# Fitting a helical minibinder to a cupin surface

A loop tyrosine stood out at the binding site of this cupin domain-containing protein from Cloacibacillus: it offered a binder both a hydrogen bond and a surface to pack against. The starting design, a 64-residue minibinder, laid two helices across it and the neighboring strands.

Target sequence: MRRPIIKNMFREEHFTAGDRCELAEVLHPMRTALPYDSYSLSHAYVEAGGRTLPHRLIKASETYVVLSGEAVIHIDGESVSLEAGSCAVVPPGAEQFIVNRGQKKLEFLCIVTPPWSAGDEEVFQAKA

Starting binder sequence: NKKKKIAQLQWEMFQVIDAIVALPKKIFEAKKSGADPETIKKLEEEFLKKVKELFKIAMELREQ

The predicted pose of the binder on its target:
């Protein structure tokens, strides 16, 4: 098997995702010619004072791994504090959003299994 | 060189994530089937160990 050559995820161009985090896709089986097909991986960040919109994945589980910053993740109304090196697993169907509770950019990895698809995601508009 | 190091770290990262995505389901099934507490604890420790490995790899990638 040839070793994959992919760009450094910290240098990838990010875009504003539907849930309002800034996101760069690192690996997705539909777009990446690699033997890893059970998950998708993205690098994401949320600016200080920000949060994602509430959303859920119907079939997929999502694992967050915080790389830098301080967060609170909300999963079906329960909140969990996360710091660098912490993780949270969101089961399928659970409503989720993550809040940057620090003064610097919150960076994290999103691991989605089975691989993320637009048809699996429902995004809700948060009320003030 | 930097390019080779990045490729190596990303390869390691993808393999560690394979393990990470498999463990939550194993832990759930072990709890559901009434596995002894020590078995469940070892699975949970393995999950946290894999997350720590992933975090270390990600930090090394950041420095490239």
């Amino acid at each position: 098997m040839r070793r994959p050559i992919i760009k450094n995820m910290f240098r990838e161009e990010h875009f504003t995702a539907g849930d309002r985090c800034e996101l760069a896709e690192v690996l997705h089986p539909m777009r990446t010619a690699l033997p890893y097909d059970s998950y998708s991986l993205s690098h994401a960040y949320v600016e200080a004072g920000g949060r994602t919109l509430p959303h859920r994945l119907i079939k997929a589980s999502e694992t967050y791994v915080v790389l830098s910053g301080e967060a609170v993740i909300h999963i079906d109304g329960e909140s969990v504090s996360l710091e660098a090196g912490s993780c949270a697993v969101v089961p399928p169907g659970a409503e989720q959003f993550i809040v940057n509770r620090g003064q610097k950019k919150l960076e994290f990895l999103c691991i989605v299994t089975p691989p993320w698809s637009a048809g699996d995601e429902e995004v809700f508009q948060a009320k003030a | 060189n930097k390019k080779k190091k990045i490729a190596q770290l990303q390869w390691e990262m993808f393999q560690v994530i394979d393990a990470i995505v498999a463990l939550p389901k194993k832990i759930f099934e072990a709890k559901k089937s009434g596995a002894d507490p020590e078995t469940i604890k070892k699975l949970e420790e393995e999950f946290l160990k894999k997350v720590k490995e992933l975090f270390k790899i990600a930090m090394e990638l950041r420095e490239q």

All structures and shifts in binding were computed, not measured. Each design was made from the best one so far, the incumbent, and compared with it.

## The hydrophobic face of both helices

The first design combined Ala7Leu+Phe14Gly+Phe47Tyr+Phe55Asp. Binder Ala7 grazed target Pro4, while Phe14 nestled among target residues including Leu27, Leu34 and Tyr36, its backbone hydrogen-bonded to that loop tyrosine, Tyr39. Phe47 covered target Cys87 and Val89, and Phe55 covered target Leu67, Ala84 and Gly85. The result was predicted to be a far poorer binder, with no reliable pose. Removing two aromatic rings probably cost substantial hydrophobic burial.

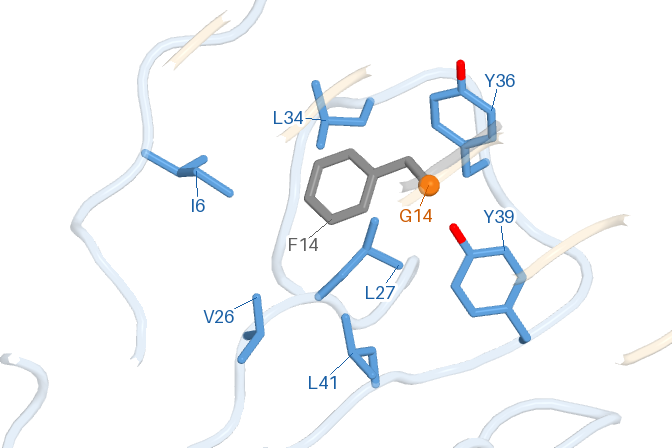
Phe14Gly overlaid on the earlier pose, with the old side chain gray, the new residue orange and target residues including Leu27, Tyr36 and Tyr39 blue. Dashes in these pictures mark polar contacts in a single prediction; the description keeps to bonds found in a majority of the models.

Gln10Met+Ile17Lys+Leu54Phe changed a glutamine bonded to the backbone of target Lys7, an isoleucine against target Tyr39, Leu41 and Ile111, and a leucine on target Leu109. The computed effect on binding was strongly unfavorable. No convincing complex emerged, perhaps because lysine brought a charge into a nonpolar patch.

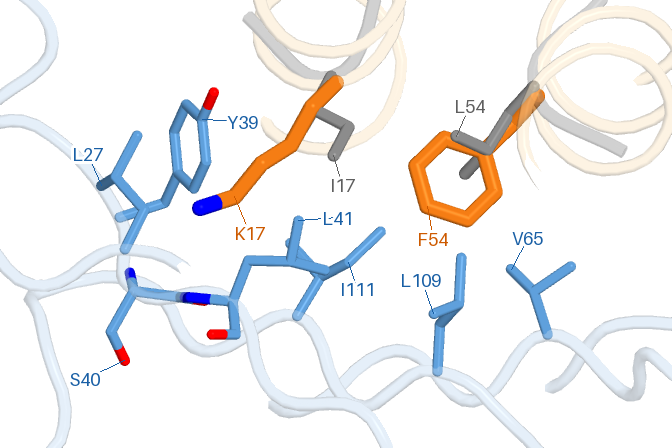
Ile17Lys+Leu54Phe overlaid on the earlier pose, near target Tyr39, Leu41, Leu109 and Ile111.

Met13Ile altered a side chain resting on target Met9 and Leu41. Predicted affinity stayed about level, and the incumbent remained. The shorter isoleucine only brushed those residues, suggesting that close packing here mattered little.

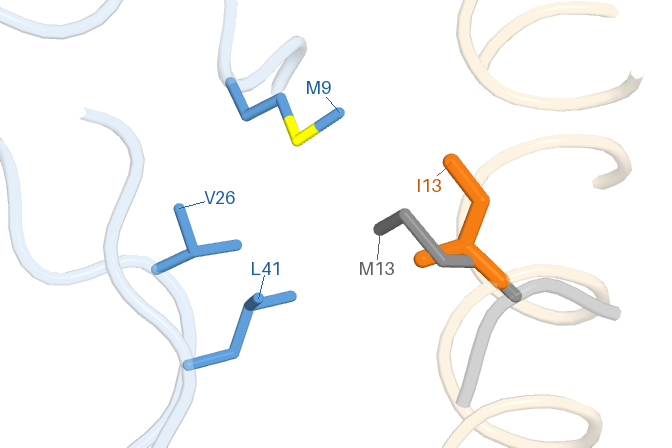
Met13Ile beside target Met9, Val26 and Leu41.

## The second helix and the target's N-terminal loop

Lys2Arg+Met13Ile+Ile17Val+Arg62Lys repeated that change with three others. Binder Lys2 had no steady partner, Ile17 occupied its nonpolar patch, and Arg62 lay on target Phe10 while forming a salt bridge with target Glu107. Modelled affinity was higher, and all four changes were carried forward. Lys62 kept both interactions, Val17 retained target Tyr39 and Ile111, Ile13 made light contact, and binder Arg2 remained free. The contacts did not explain the gain.

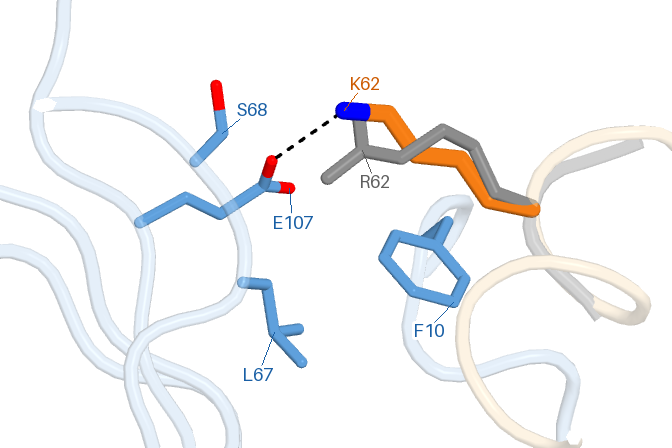
Arg62Lys beside target Phe10 and Glu107.

Ala7Leu+Asp18Glu+Leu61Tyr+Lys62Asn came next. In the new incumbent, Ala7 touched target Ile6, Asp18 met target Tyr36, Leu61 lay along target Asn8, Met9 and Phe10, and Lys62 held its salt bridge. These changes sharply decreased predicted affinity and left the binder's placement uncertain. Crowding at the loop or loss of the charge pair could have contributed.

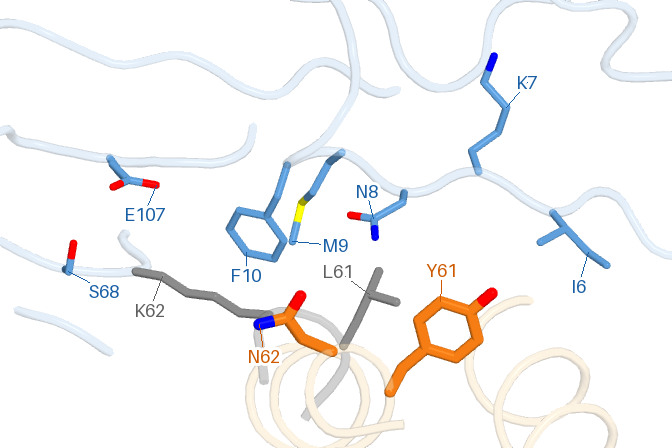
Leu61Tyr+Lys62Asn near target Asn8, Met9, Phe10 and Glu107.

Gln10Arg+Asp18Glu+Leu54Lys+Phe55Gln replaced residues whose target partners included Lys7, Tyr36, Leu109 and Leu67, respectively. This design was expected to bind far more weakly than the incumbent. It had no dependable pose, plausibly because polar groups at binder positions 54 and 55 suited the target's leucines poorly.

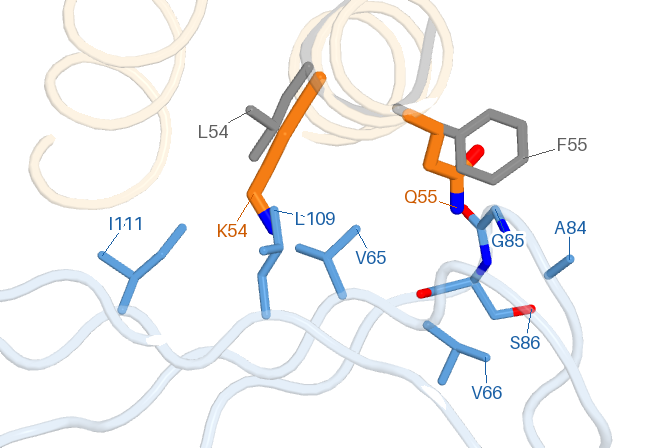
Leu54Lys+Phe55Gln overlaid on the earlier pose, near target Val65, Ala84, Gly85 and Leu109.

Ala58Leu enlarged a residue that only skimmed target Met9, Phe10, Leu67 and Leu109. Its predicted effect was strongly unfavorable. Leucine did pack against target Met9, Leu67 and Leu109, but binder Ile6 lost its contact with target Asn8. The extra bulk may have shifted the binder's seating, so closer local packing need not mean a better overall fit.

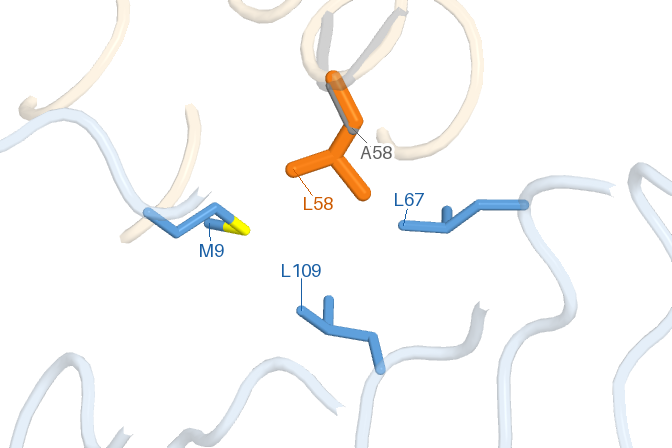
Ala58Leu among target Met9, Leu67 and Leu109.

Gln10Val+Val17Ile+Phe47Tyr+Lys62Ala involved the bond to target Lys7, the packing around target Ile111 and Val89, and the bridge to target Glu107. Computed affinity fell steeply, and no clear binding mode was found. Valine and alanine lack polar side-chain groups, so losing two polar links was one possible cause.

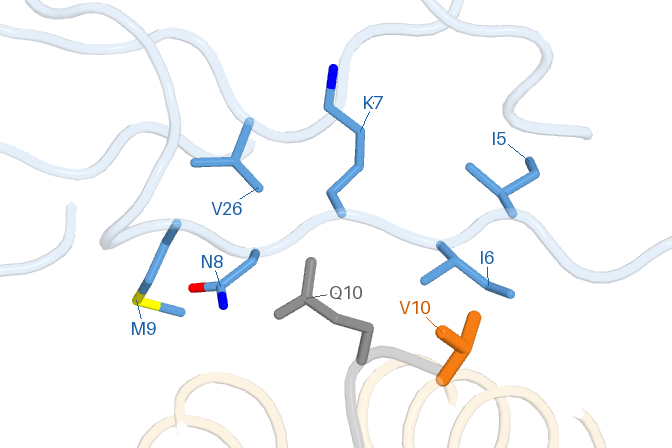
Gln10Val beside target Ile6, Lys7 and Met9.

Lys62Asp alone reversed the charge of the residue contacting target Phe10 and Glu107. Predicted affinity was much lower, with no trustworthy pose. Aspartate probably repelled the glutamate, and it offered less hydrocarbon to lay against the aromatic ring.

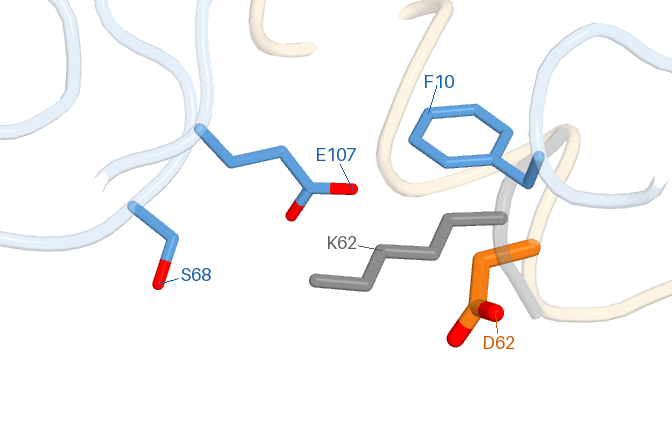
Lys62Asp overlaid on the earlier pose, near target Phe10, Ser68 and Glu107.

## The edges of the interface

Pro24Val changed a first-helix residue that sat on target Val89. It increased predicted affinity and entered the incumbent. Valine itself only grazed target Ser61, Thr63 and Val89, but binder Ile20 now reached target Ile111, and Phe28 reached target Ser61 and Val89. Binder Ile6 and Trp11 meanwhile lost some packing. Proline interrupts helical hydrogen bonding, so replacing it may have let this stretch settle against the strands.

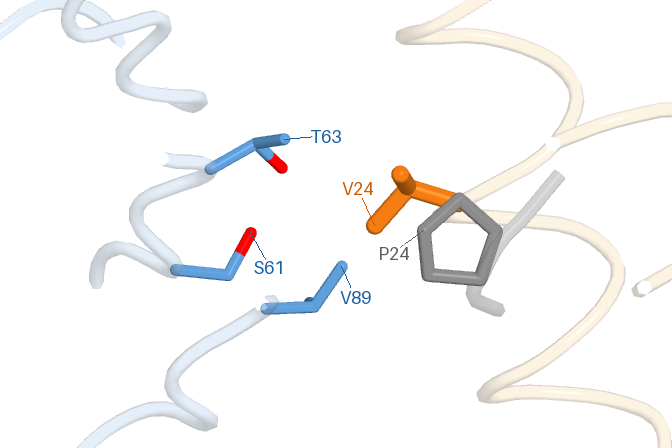
Pro24Val beside target Ser61, Thr63 and Val89.

Ile6Val+Leu54Lys+Met59Leu+Leu61Val followed. Binder Ile6 and Met59 lightly touched target Asn8 and Leu67, respectively, while Leu54 rested on target Leu109 and Leu61 on the loop around target Met9. The variant was predicted to be a much poorer binder and could not be placed with confidence. Burying lysine at position 54 was again a suspect, though never tested alone.

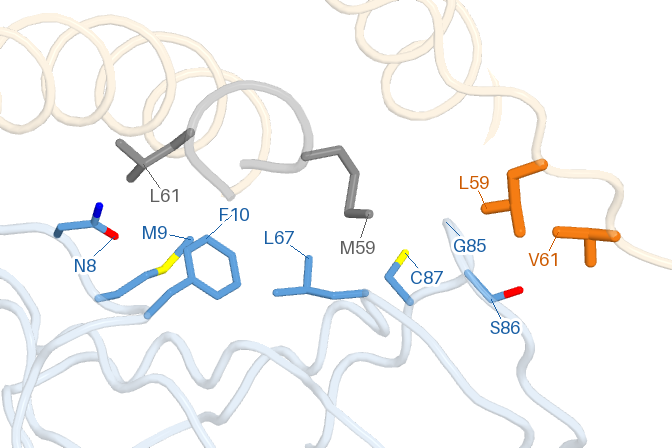
Leu61Val+Met59Leu overlaid on the earlier pose, near target Asn8, Phe10 and Leu67.

Gln10Tyr+Trp11Ile+Lys62Gln exchanged the glutamine bonded to target Lys7, a tryptophan on target Pro4, and the lysine paired with target Glu107. The computed effect was roughly neutral, so the incumbent stayed. Tyr10 hydrogen-bonded to the backbone of target Lys7 and Met9, Ile11 found no lasting partner, and Gln62 kept only target Phe10. New loop bonds, including one from the backbone of binder Leu61 to target Asn8, may have offset the missing salt bridge.

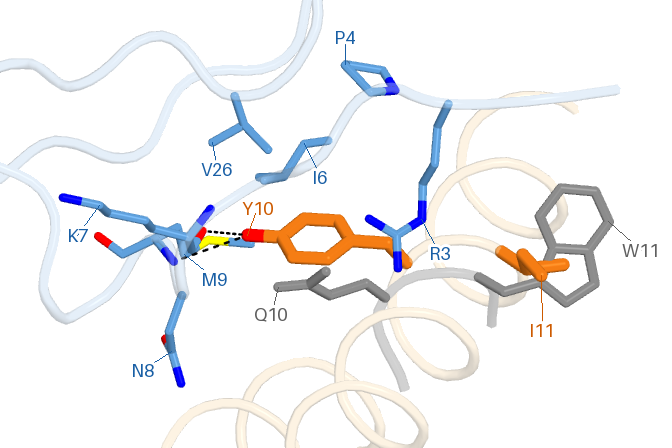
Gln10Tyr+Trp11Ile near target Pro4, Lys7, Met9 and Val26.

Val16Thr+Asp18Asn+Met59Leu altered a valine with no steady target contact, an aspartate by then salt-bridged to target Arg2, and a methionine brushing target Leu67. Predicted affinity rose, and all three changes were kept. Thr16 stayed off the target, Asn18 skimmed target Ser38 and Tyr39, and Leu59 still only brushed target Leu67. Elsewhere, binder Phe14 gained packing on target Leu34, as did Ala58 on target Leu67. The benefit may have been indirect, and no single change could be credited.

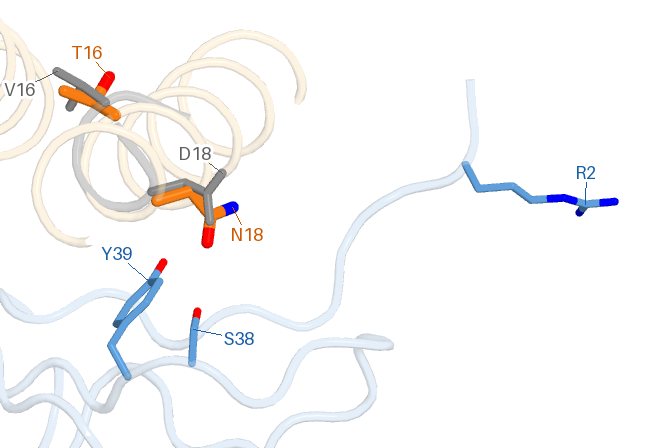
Asp18Asn+Val16Thr with target Arg2, Ser38 and Tyr39.

## The aromatic contacts

Ile6Met+Phe47Leu+Val51Leu+Phe55Leu changed the light contact with target Asn8 and three second-helix residues spanning target Thr63, Val65, Leu67, Ala84, Gly85, Cys87 and Val89. Modelled affinity was far lower. Met6 remained marginal, Leu47 scarcely reached target Val89, Leu51 kept only target Cys87, and Leu55 only target Leu67. Shape apparently mattered here as well as hydrophobicity.

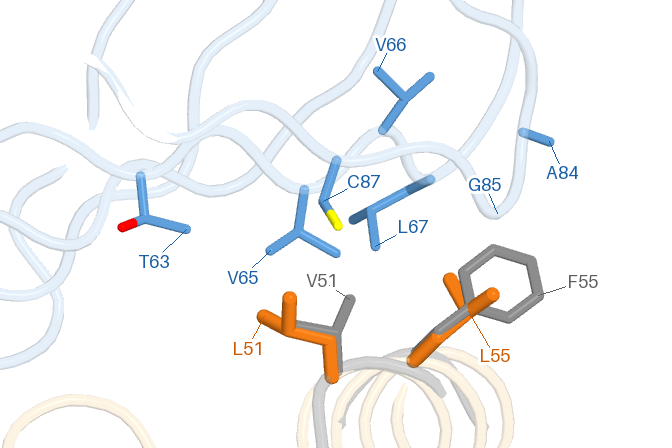
Phe55Leu+Val51Leu near target Val65, Leu67, Ala84 and Cys87.

Phe14Trp+Phe47Trp+Lys62Ile enlarged the rings lying by target Tyr36 and Thr63 and replaced the partner of target Glu107. Together they greatly decreased predicted affinity. Trp14 kept its backbone hydrogen bond but lost packing on target Tyr36 and Tyr39, Trp47 lost target Thr63, and Ile62 touched target Phe10 with no salt bridge. Poorer ring fit and the missing charge may both have mattered.

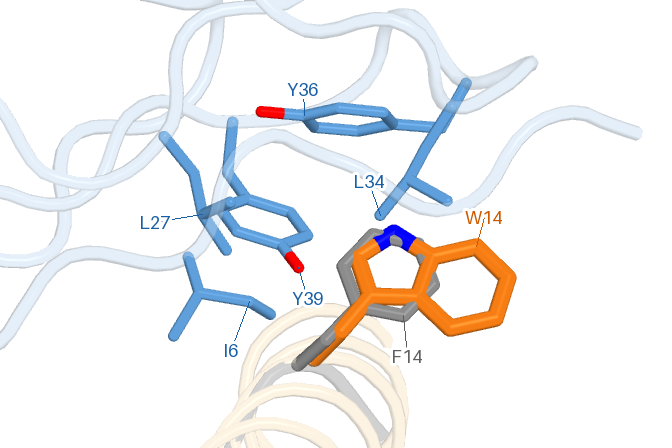
Phe14Trp among target Leu27, Leu34, Tyr36 and Tyr39.

Phe28Leu+Leu61Met+Lys62Phe replaced a ring covering target Ser61, Val89, Pro91 and Pro92, plus two residues on target Phe10. The design was predicted to bind less well than the incumbent. Leu28 made only glancing contacts, and Phe62 kept target Phe10 but could not form the salt bridge. These losses seemingly outweighed Met61's added packing and backbone hydrogen bond at target Asn8.

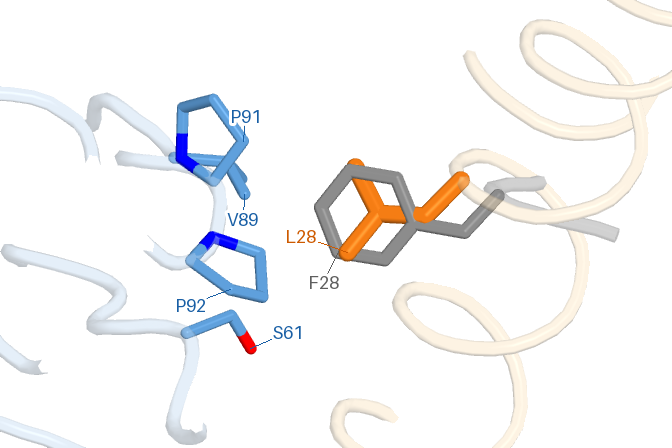
Phe28Leu beside target Ser61, Val89, Pro91 and Pro92.

## The whole interface

The best design carried Lys2Arg+Met13Ile+Val16Thr+Ile17Val+Asp18Asn+Pro24Val+Met59Leu+Arg62Lys. It had a confidently modelled interface and was predicted to bind far better than the start.

Final binder sequence: NRKKKIAQLQWEIFQTVNAIVALVKKIFEAKKSGADPETIKKLEEEFLKKVKELFKIALELKEQ

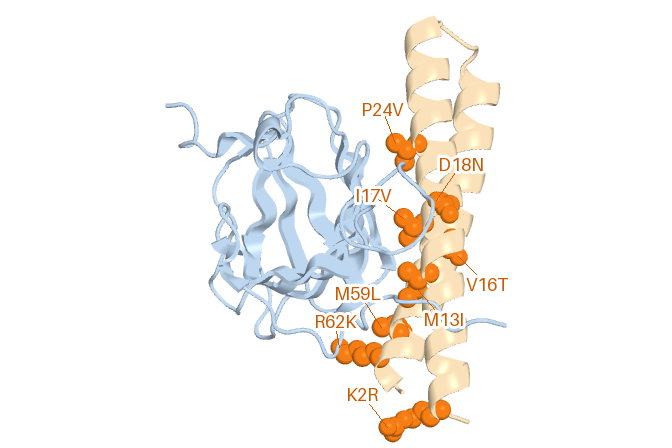
The final complex, with the target pale blue, the binder pale orange and side chains that differ from the start as orange spheres.

The predictions favored a closely fitted hydrophobic face. On the binder's first helix, that meant phenylalanine at 14 beside target Tyr39, aliphatic residues at 17, 20 and 21 over target Ile111 and Thr113, valine rather than proline at 24, and phenylalanine at 28. On the second, it meant phenylalanines at 47 and 55, aliphatic residues at 51, 54 and 61, and a small alanine at 58. At the rim, they favored a side chain at 10 that could hydrogen-bond to the target backbone and a positive charge at 62 facing target Glu107, although glutamine there was tolerated alongside other changes.

The clearest things to avoid were leucine's bulk at 58 and a negative charge at 62, each tested alone. Charges within the hydrophobic face and replacements for the phenylalanines were also disfavored, though that evidence came only from combined changes.